Interviewer: A tyrosine on a helix, next to a short loop, marks the site on our target, a hemerythrin-like domain-containing protein from a Gammaproteobacteria bacterium.

The target sequence is: MSDFFVVDPAQVPSIAVASMDATHHEEIEVVNEIGRLIKAGQAGKLDREALQAKLDEWIEHTRRHFAHENRLMEEANFAAYGVHSHEHTMVLARLELACKAWQTTGDLDALADYVLVHWPEWFRGHVASMDTMTALYLSRQGVE

The starting minibinder, 64 residues long, is: MSEEIKKLLRMMKEAVDKADEAVEKIINGDSDDIEEYLDEIFEYVILIMMLRYKIERLIKRLLQ

Backbone model:
Amino acid sequence: MSDFFVVDPAQVPSIAVASMDATHHEEIEVVNEIGRLIKAGQAGKLDREALQAKLDEWIEHTRRHFAHENRLMEEANFAAYGVHSHEHTMVLARLELACKAWQTTGDLDALADYVLVHWPEWFRGHVASMDTMTALYLSRQGVE
Amino acid sequence: MSEEIKKLLRMMKEAVDKADEAVEKIINGDSDDIEEYLDEIFEYVILIMMLRYKIERLIKRLLQ
Repeated sequence: MSDFFVVDPAQVPSIAVASMDATHHEEIEVVNEIGRLIKAGQAGKLDREALQAKLDEWIEHTRRHFAHENRLMEEANFAAYGVHSHEHTMVLARLELACKAWQTTGDLDALADYVLVHWPEWFRGHVASMDTMTALYLSRQGVE
Repeated sequence: MSEEIKKLLRMMKEAVDKADEAVEKIINGDSDDIEEYLDEIFEYVILIMMLRYKIERLIKRLLQ
């Protein structure tokens, strides 16, 4: 179980802005722990309080993650700021809705579907596309 | 074609127009600003690529 990954950190592409890279790896650590708590719960060992605490940590980290990237783009007057920041808004709303649905229903399998399937599919695609392209532009502007 | 895809395509058309304007400024002899206009072109190419990515995801969902 300690080797279980929602996202394998070795498979996350390096991108050209170190602060964005660092934030991605911090978020993966949080999500991988949530994944372990969910797997344990599906096996009959649900620690509801630990899972809820880690979900709250994940939402807060995601808010900081997206605010950091949005600030870098906004300060650079990046033409794709609107497209990229809108993606952040939609994903944060999906995350908050999935966590709220868990709190309301206790449906662990629905939470697992979001955390283990849909979110990592989005995360890998987003990092490989929008974040990679944004980081290339920002690095040319001297952003670290 | 969905209204969301049409909106993204209009944004892509605007980005193409902006990149074209920057190319024209280089061609018309604004040589002191060439590096700056090349960076502007690069910026709009990135926006076009992001819009393409979003459109492809939407089309994929519609075909499912």

How do they meet?

Designer: The binder's second helix lies across that tyrosine, Y137, the loop from N77 to A80, and nearby helical residues such as M130 and M133. Here, residues numbered 77 and above are the target's, and the lower ones are the binder's. Every structure and binding change we discuss is a computer prediction, not an observation. Each mutant is compared with the template, the best design so far.

Interviewer: Take F42G, E43R and Y53N together. F42 rests on the target's L136, Y137 and R140. E43 lies against F78, A79 and Y137 and hydrogen-bonds to A79's backbone. Y53 touches S129 and M130 and bonds to G125's backbone.

Designer: The set is computed to be strongly unfavorable, with no reliable bound structure. Losing two aromatic rings probably strips away packing, but the blame can't be divided.

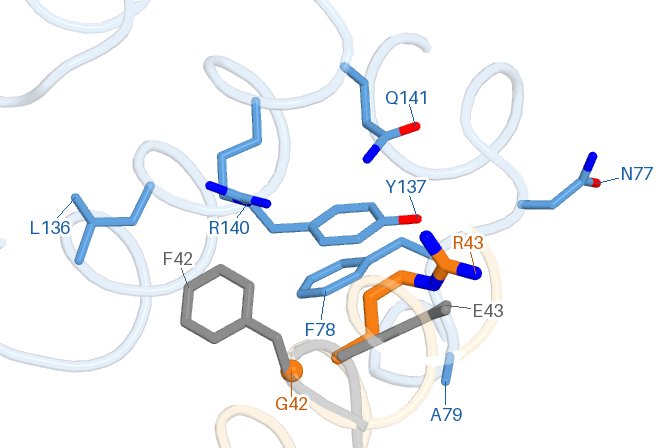
E43R and F42G, laid onto the earlier pose near F78, A79, Y137 and R140, with old side chains gray, new ones orange and target residues blue. In every panel, a dashed line is a polar contact in that particular model; the text goes by what most predictions agree on, which may be fewer bonds.

Interviewer: What about E43Y alone, replacing that glutamate between the loop and Y137?

Designer: It is computed to be highly unfavorable, and the binder finds no convincing placement. The ring may be too bulky there.

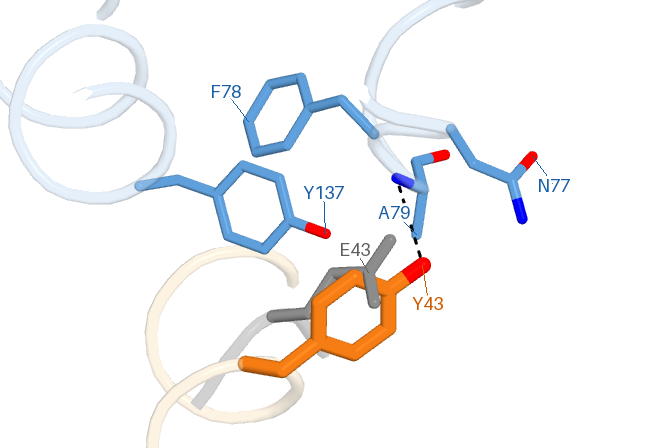
E43Y beside the target's N77, F78, A79 and Y137.

Interviewer: And E43F with M50A and R57E? Besides E43's loop contacts, M50 nestles among F78, A80, M130, M133 and T134, and R57 forms a salt bridge with E87.

Designer: Again the computed effect is very unfavorable, and the binding mode is uncertain. A ring at 43 and a cavity at 50 are both plausible causes.

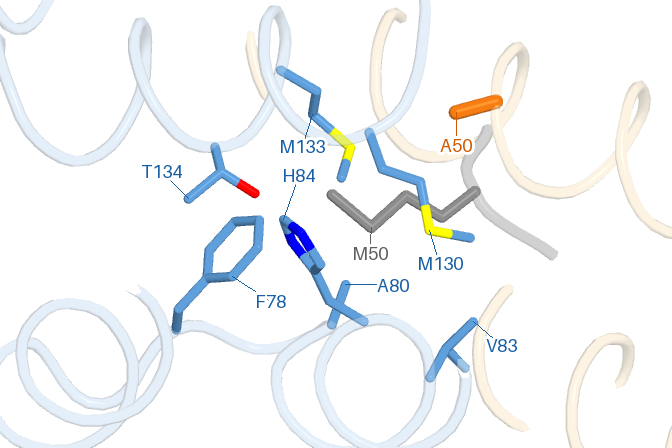
M50A among the target's F78, A80, M130 and M133.

Interviewer: How does E43L fare in the spot against F78, A79 and Y137?

Designer: Leucine is computed to be sharply unfavorable, with no dependable pose. Its side chain cannot hydrogen-bond, so avoiding a ring seems insufficient.

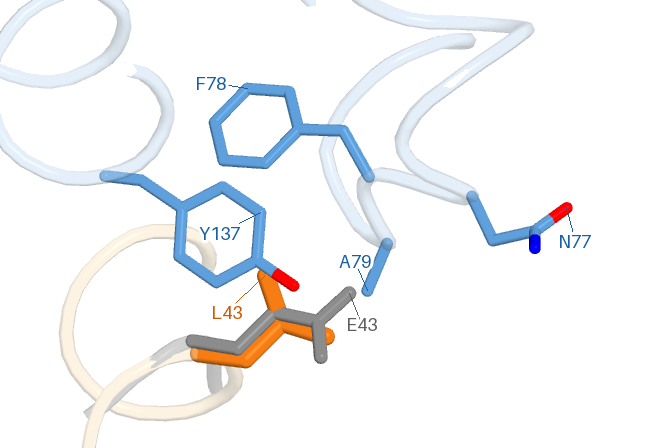
E43L near the target's F78, A79 and Y137.

Interviewer: And E43N, where the glutamate bonds to A79's backbone?

Designer: That is computed to be strongly favorable, and the mutant becomes the template. N43 keeps the packing and hydrogen-bonds to the backbones of N77 and A79 and to Y137. A short, neutral amide both donates and accepts hydrogen bonds, which probably lets it join loop and tyrosine without burying a charge. Elsewhere, Y53 gains a bond to S129.

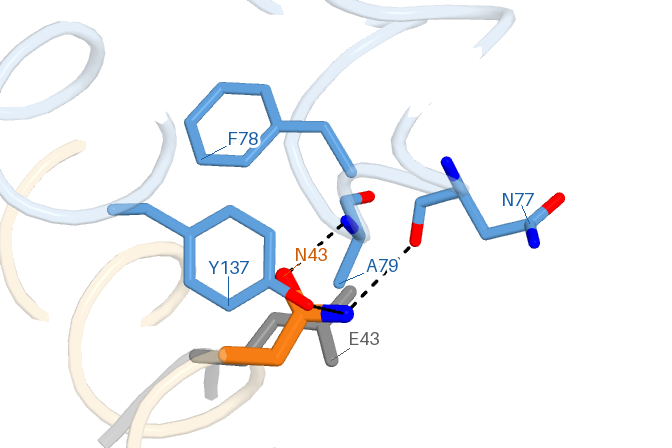
E43N with the target's N77, F78, A79 and Y137.

Interviewer: Consider L47I, Y53E and R57Q. L47 covers A79 and A80, Y53 lies on S129 and M130, and R57 pairs with E87.

Designer: Together they are computed to be very unfavorable. I47 reaches only A79, E53 only S129, and Q57 merely grazes E87 and M130. N43 also loses its hold on N77 and F78. The thinner interface is the likely cause.

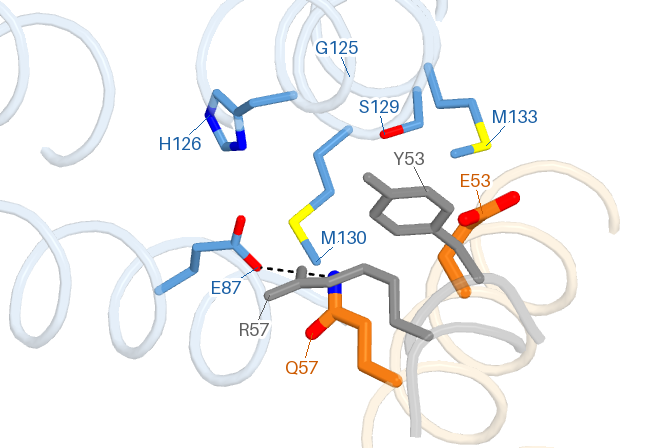
Y53E and R57Q near the target's E87, S129 and M130.

Interviewer: What of L51F, Y53K and R57Y? L51 just brushes V83, while Y53 bonds to S129 and R57 to E87.

Designer: A large unfavorable change is computed. F51 stays marginal, K53 lies on S129, T132 and M133, and Y57 meets G125 and bonds to E121's backbone. Meanwhile D39 loses its salt bridge with R140, and M50 leaves F78. The binder seems to shift, gaining contacts that don't repay the losses.

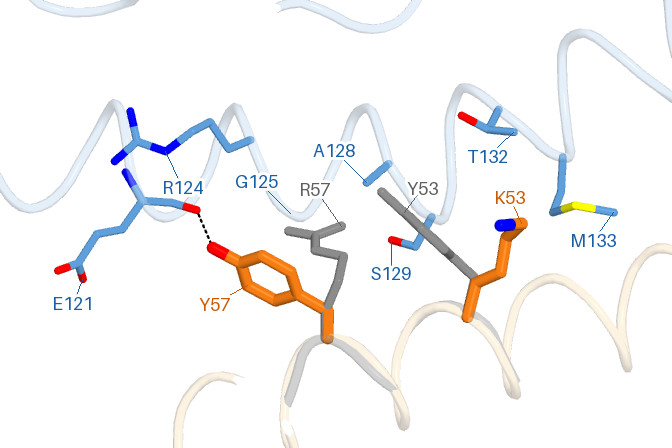
Y53K and R57Y near E121, G125, S129 and M133, with the old binder laid onto the new pose.

Interviewer: K54 only skims V83 and H86 in this template. What does K54S do?

Designer: It is computed to be neutral, so the template stands. Serine skims V83 and M130, and there was apparently little to lose.

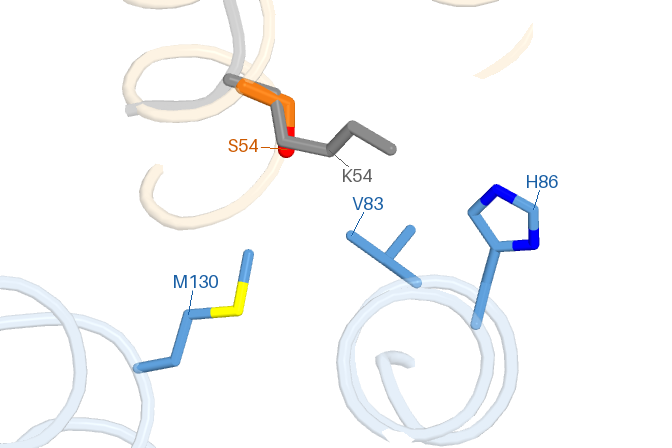
K54S near the target's V83, H86 and M130.

Interviewer: And M49Q, where the methionine leans on M133?

Designer: The computed result is essentially unchanged. Glutamine hardly reaches M133, suggesting that this contact contributes little.

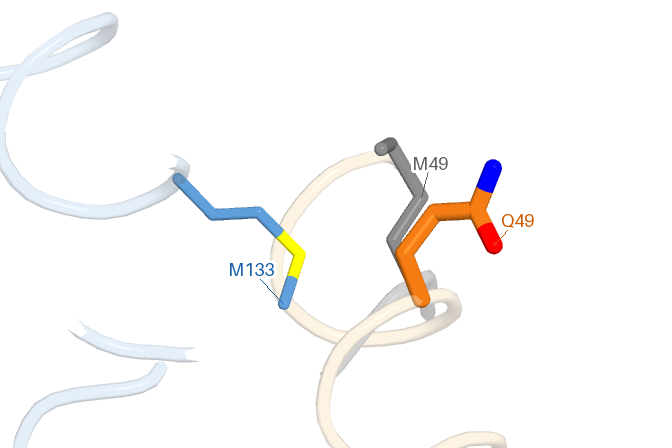
M49Q beside the target's M133.

Interviewer: How about V16A, N43S and M49P? V16 has no stable target contact, N43 links the loop to Y137, and M49 touches M133.

Designer: This mutant is computed to be heavily unfavorable. A16 stays clear of the target. S43 keeps the bond to A79 but loses those to N77 and Y137. P49 still meets M133, though proline tends to disrupt a helix. Either of those two edits could be responsible.

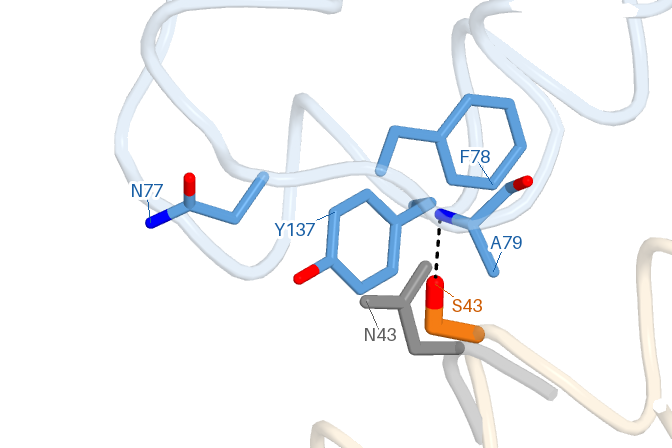
N43S with the target's N77, F78, A79 and Y137.

Interviewer: Take R10K, I46L and M50I. R10 has no lasting target contact, I46 sits on F78 and M133, and M50 touches those plus A80, V83, H84 and M130.

Designer: The combination is computed to be favorable, and all three edits enter the template. K10 remains out of contact, L46 adds Y137, and I50 keeps F78, M130 and M133. The binder's M11 now reaches V83, and K54 pairs with E87. A better fit on the hydrophobic patch may explain it, though no edit can be credited alone.

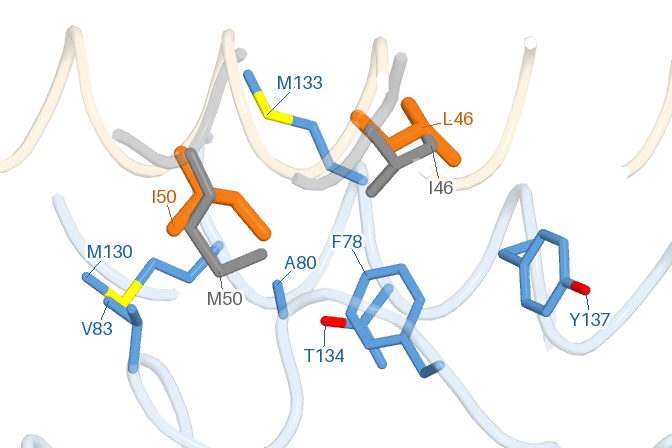
M50I and I46L against the target's F78, M130, M133 and Y137.

Interviewer: What about K6V, E35R and L51S? Only L51 has any steady contact, a faint one with V83.

Designer: They are computed to make no real difference and aren't kept. S51 still brushes V83, and the other two stay off the interface. R57's salt bridge disappears without evident cost.

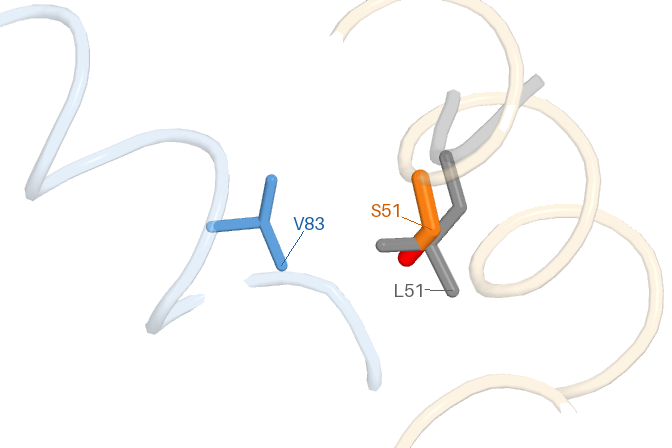
L51S beside the target's V83.

Interviewer: And R57E by itself, reversing the charge paired with E87?

Designer: That too is computed to be neutral. E57 makes no steady contact, so the bridge looks dispensable in this template, perhaps because exposed charges are well solvated anyway.

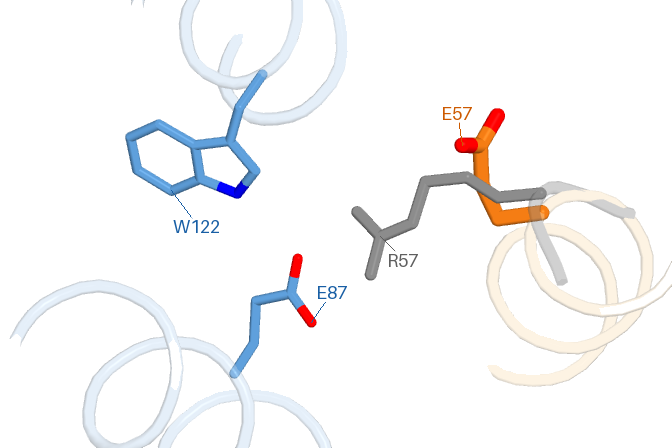
R57E near the target's E87 and W122.

Interviewer: Consider L46K, M49Y and K54I. L46 touches F78, M133 and Y137, M49 touches M133, and K54 lies on V83 and M130 while pairing with E87.

Designer: The computation comes out strongly unfavorable, with no trustworthy complex. Putting lysine's charge into the hydrophobic patch is a likely culprit, but the other edits may contribute.

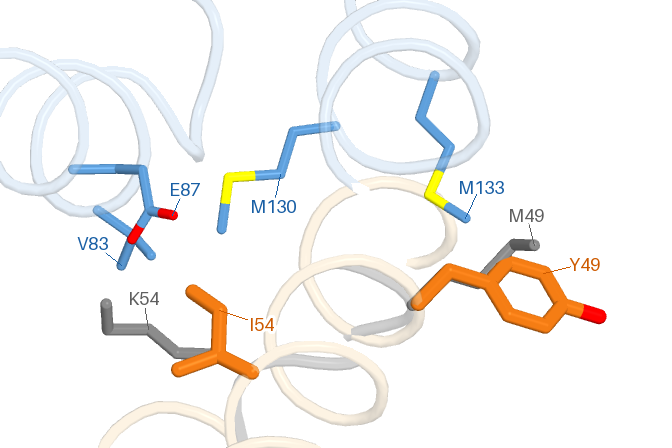
K54I and M49Y, laid onto the earlier pose near V83, E87, M130 and M133.

Interviewer: How do D39Q, F42Y and Y44H fare? D39 pairs with R140, F42 rests on L136, Y137 and R140, and Y44 touches A79.

Designer: They are computed to be unfavorable, though less drastically. Y42 and H44 keep the same partners, while Q39 turns the salt bridge into a hydrogen bond. The lost charge pairing may matter, but it isn't isolated.

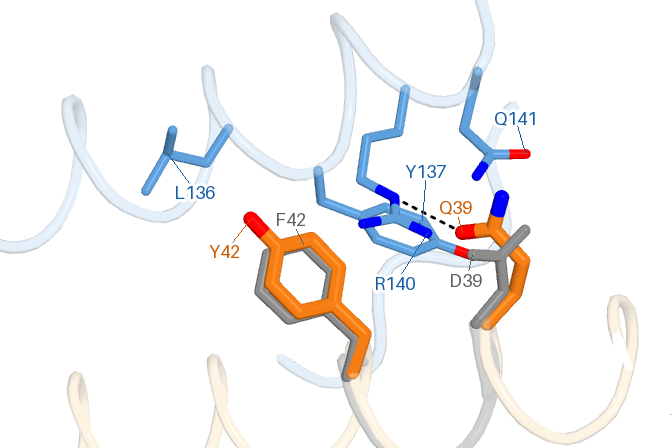
F42Y and D39Q by the target's L136, Y137 and R140.

Interviewer: And L47M, where leucine covers A79 and A80?

Designer: No appreciable change is computed, and leucine stays. Methionine covers the same alanines, so either hydrophobic side chain seems to serve.

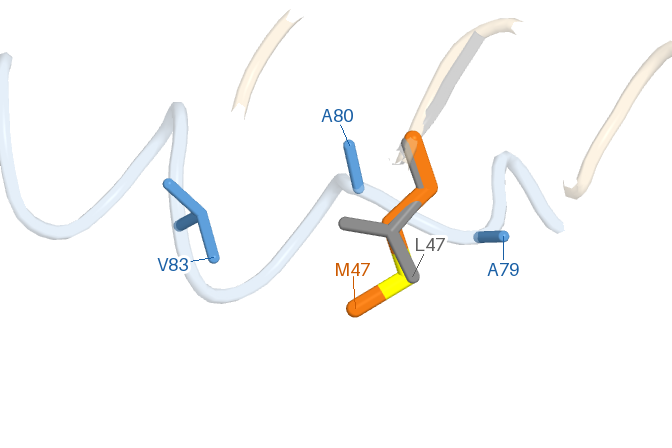
L47M near the target's A79, A80 and V83.

Interviewer: What does N43D do, given the amide's bonds to N77, A79 and Y137?

Designer: It is computed to be strongly unfavorable. D43 still touches Y137 and gains a salt bridge with R140, but all those hydrogen bonds go, and F42 slips off L136 and Y137. Aspartate has asparagine's shape but is charged and lacks its donor, which probably makes it a poor partner for the loop.

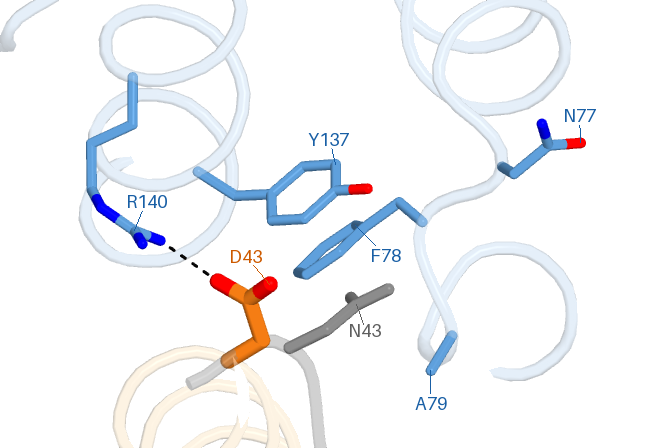
N43D with the target's N77, A79, Y137 and R140.

Interviewer: And K25L, on the first helix, where the lysine has no steady target contact?

Designer: The edit is computed to be neutral and is left out. Leucine doesn't engage the target either.

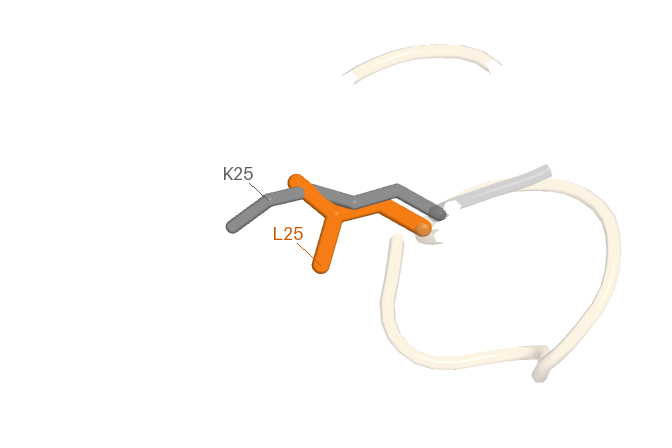
K25L, with no target residue near enough to be drawn.

Interviewer: Which design comes out best overall?

Designer: The one carrying E43N, R10K, I46L and M50I. It is computed to be far more favorable than the start, and its interface is predicted with confidence.

Its sequence is: MSEEIKKLLKMMKEAVDKADEAVEKIINGDSDDIEEYLDEIFNYVLLIMILRYKIERLIKRLLQ

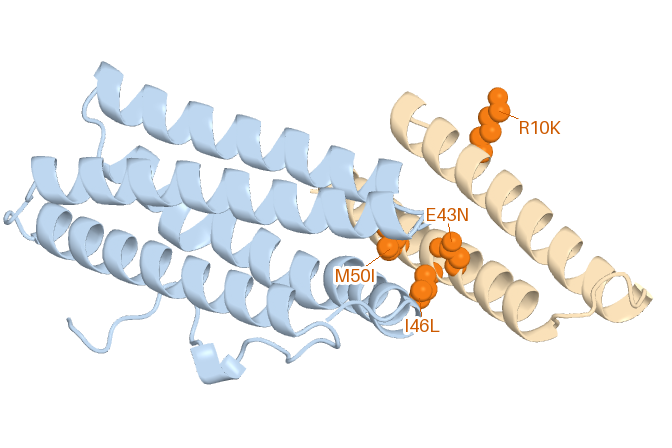
The final complex, with the target pale blue, the binder pale orange and side chains that differ from the start as orange spheres.

Interviewer: So what does this target want from a binder?

Designer: Above all, the predictions favor asparagine at 43, bonding to the target's loop backbone and Y137. Beside it, they favor hydrophobic side chains: leucine at 46 and isoleucine at 50 over F78 and M133, and leucine or methionine at 47 over A79 and A80. F42, Y53 and the D39 pairing with R140 look worth keeping, though they were only changed alongside other edits. Positions 49, 51, 54 and 57 each tolerate some substitution.

The predictions disfavor tyrosine, leucine or aspartate at 43, even when aspartate brings a new salt bridge. On evidence from combined edits, also avoid a charge at 46, alanine at 50 and proline within the binding helix.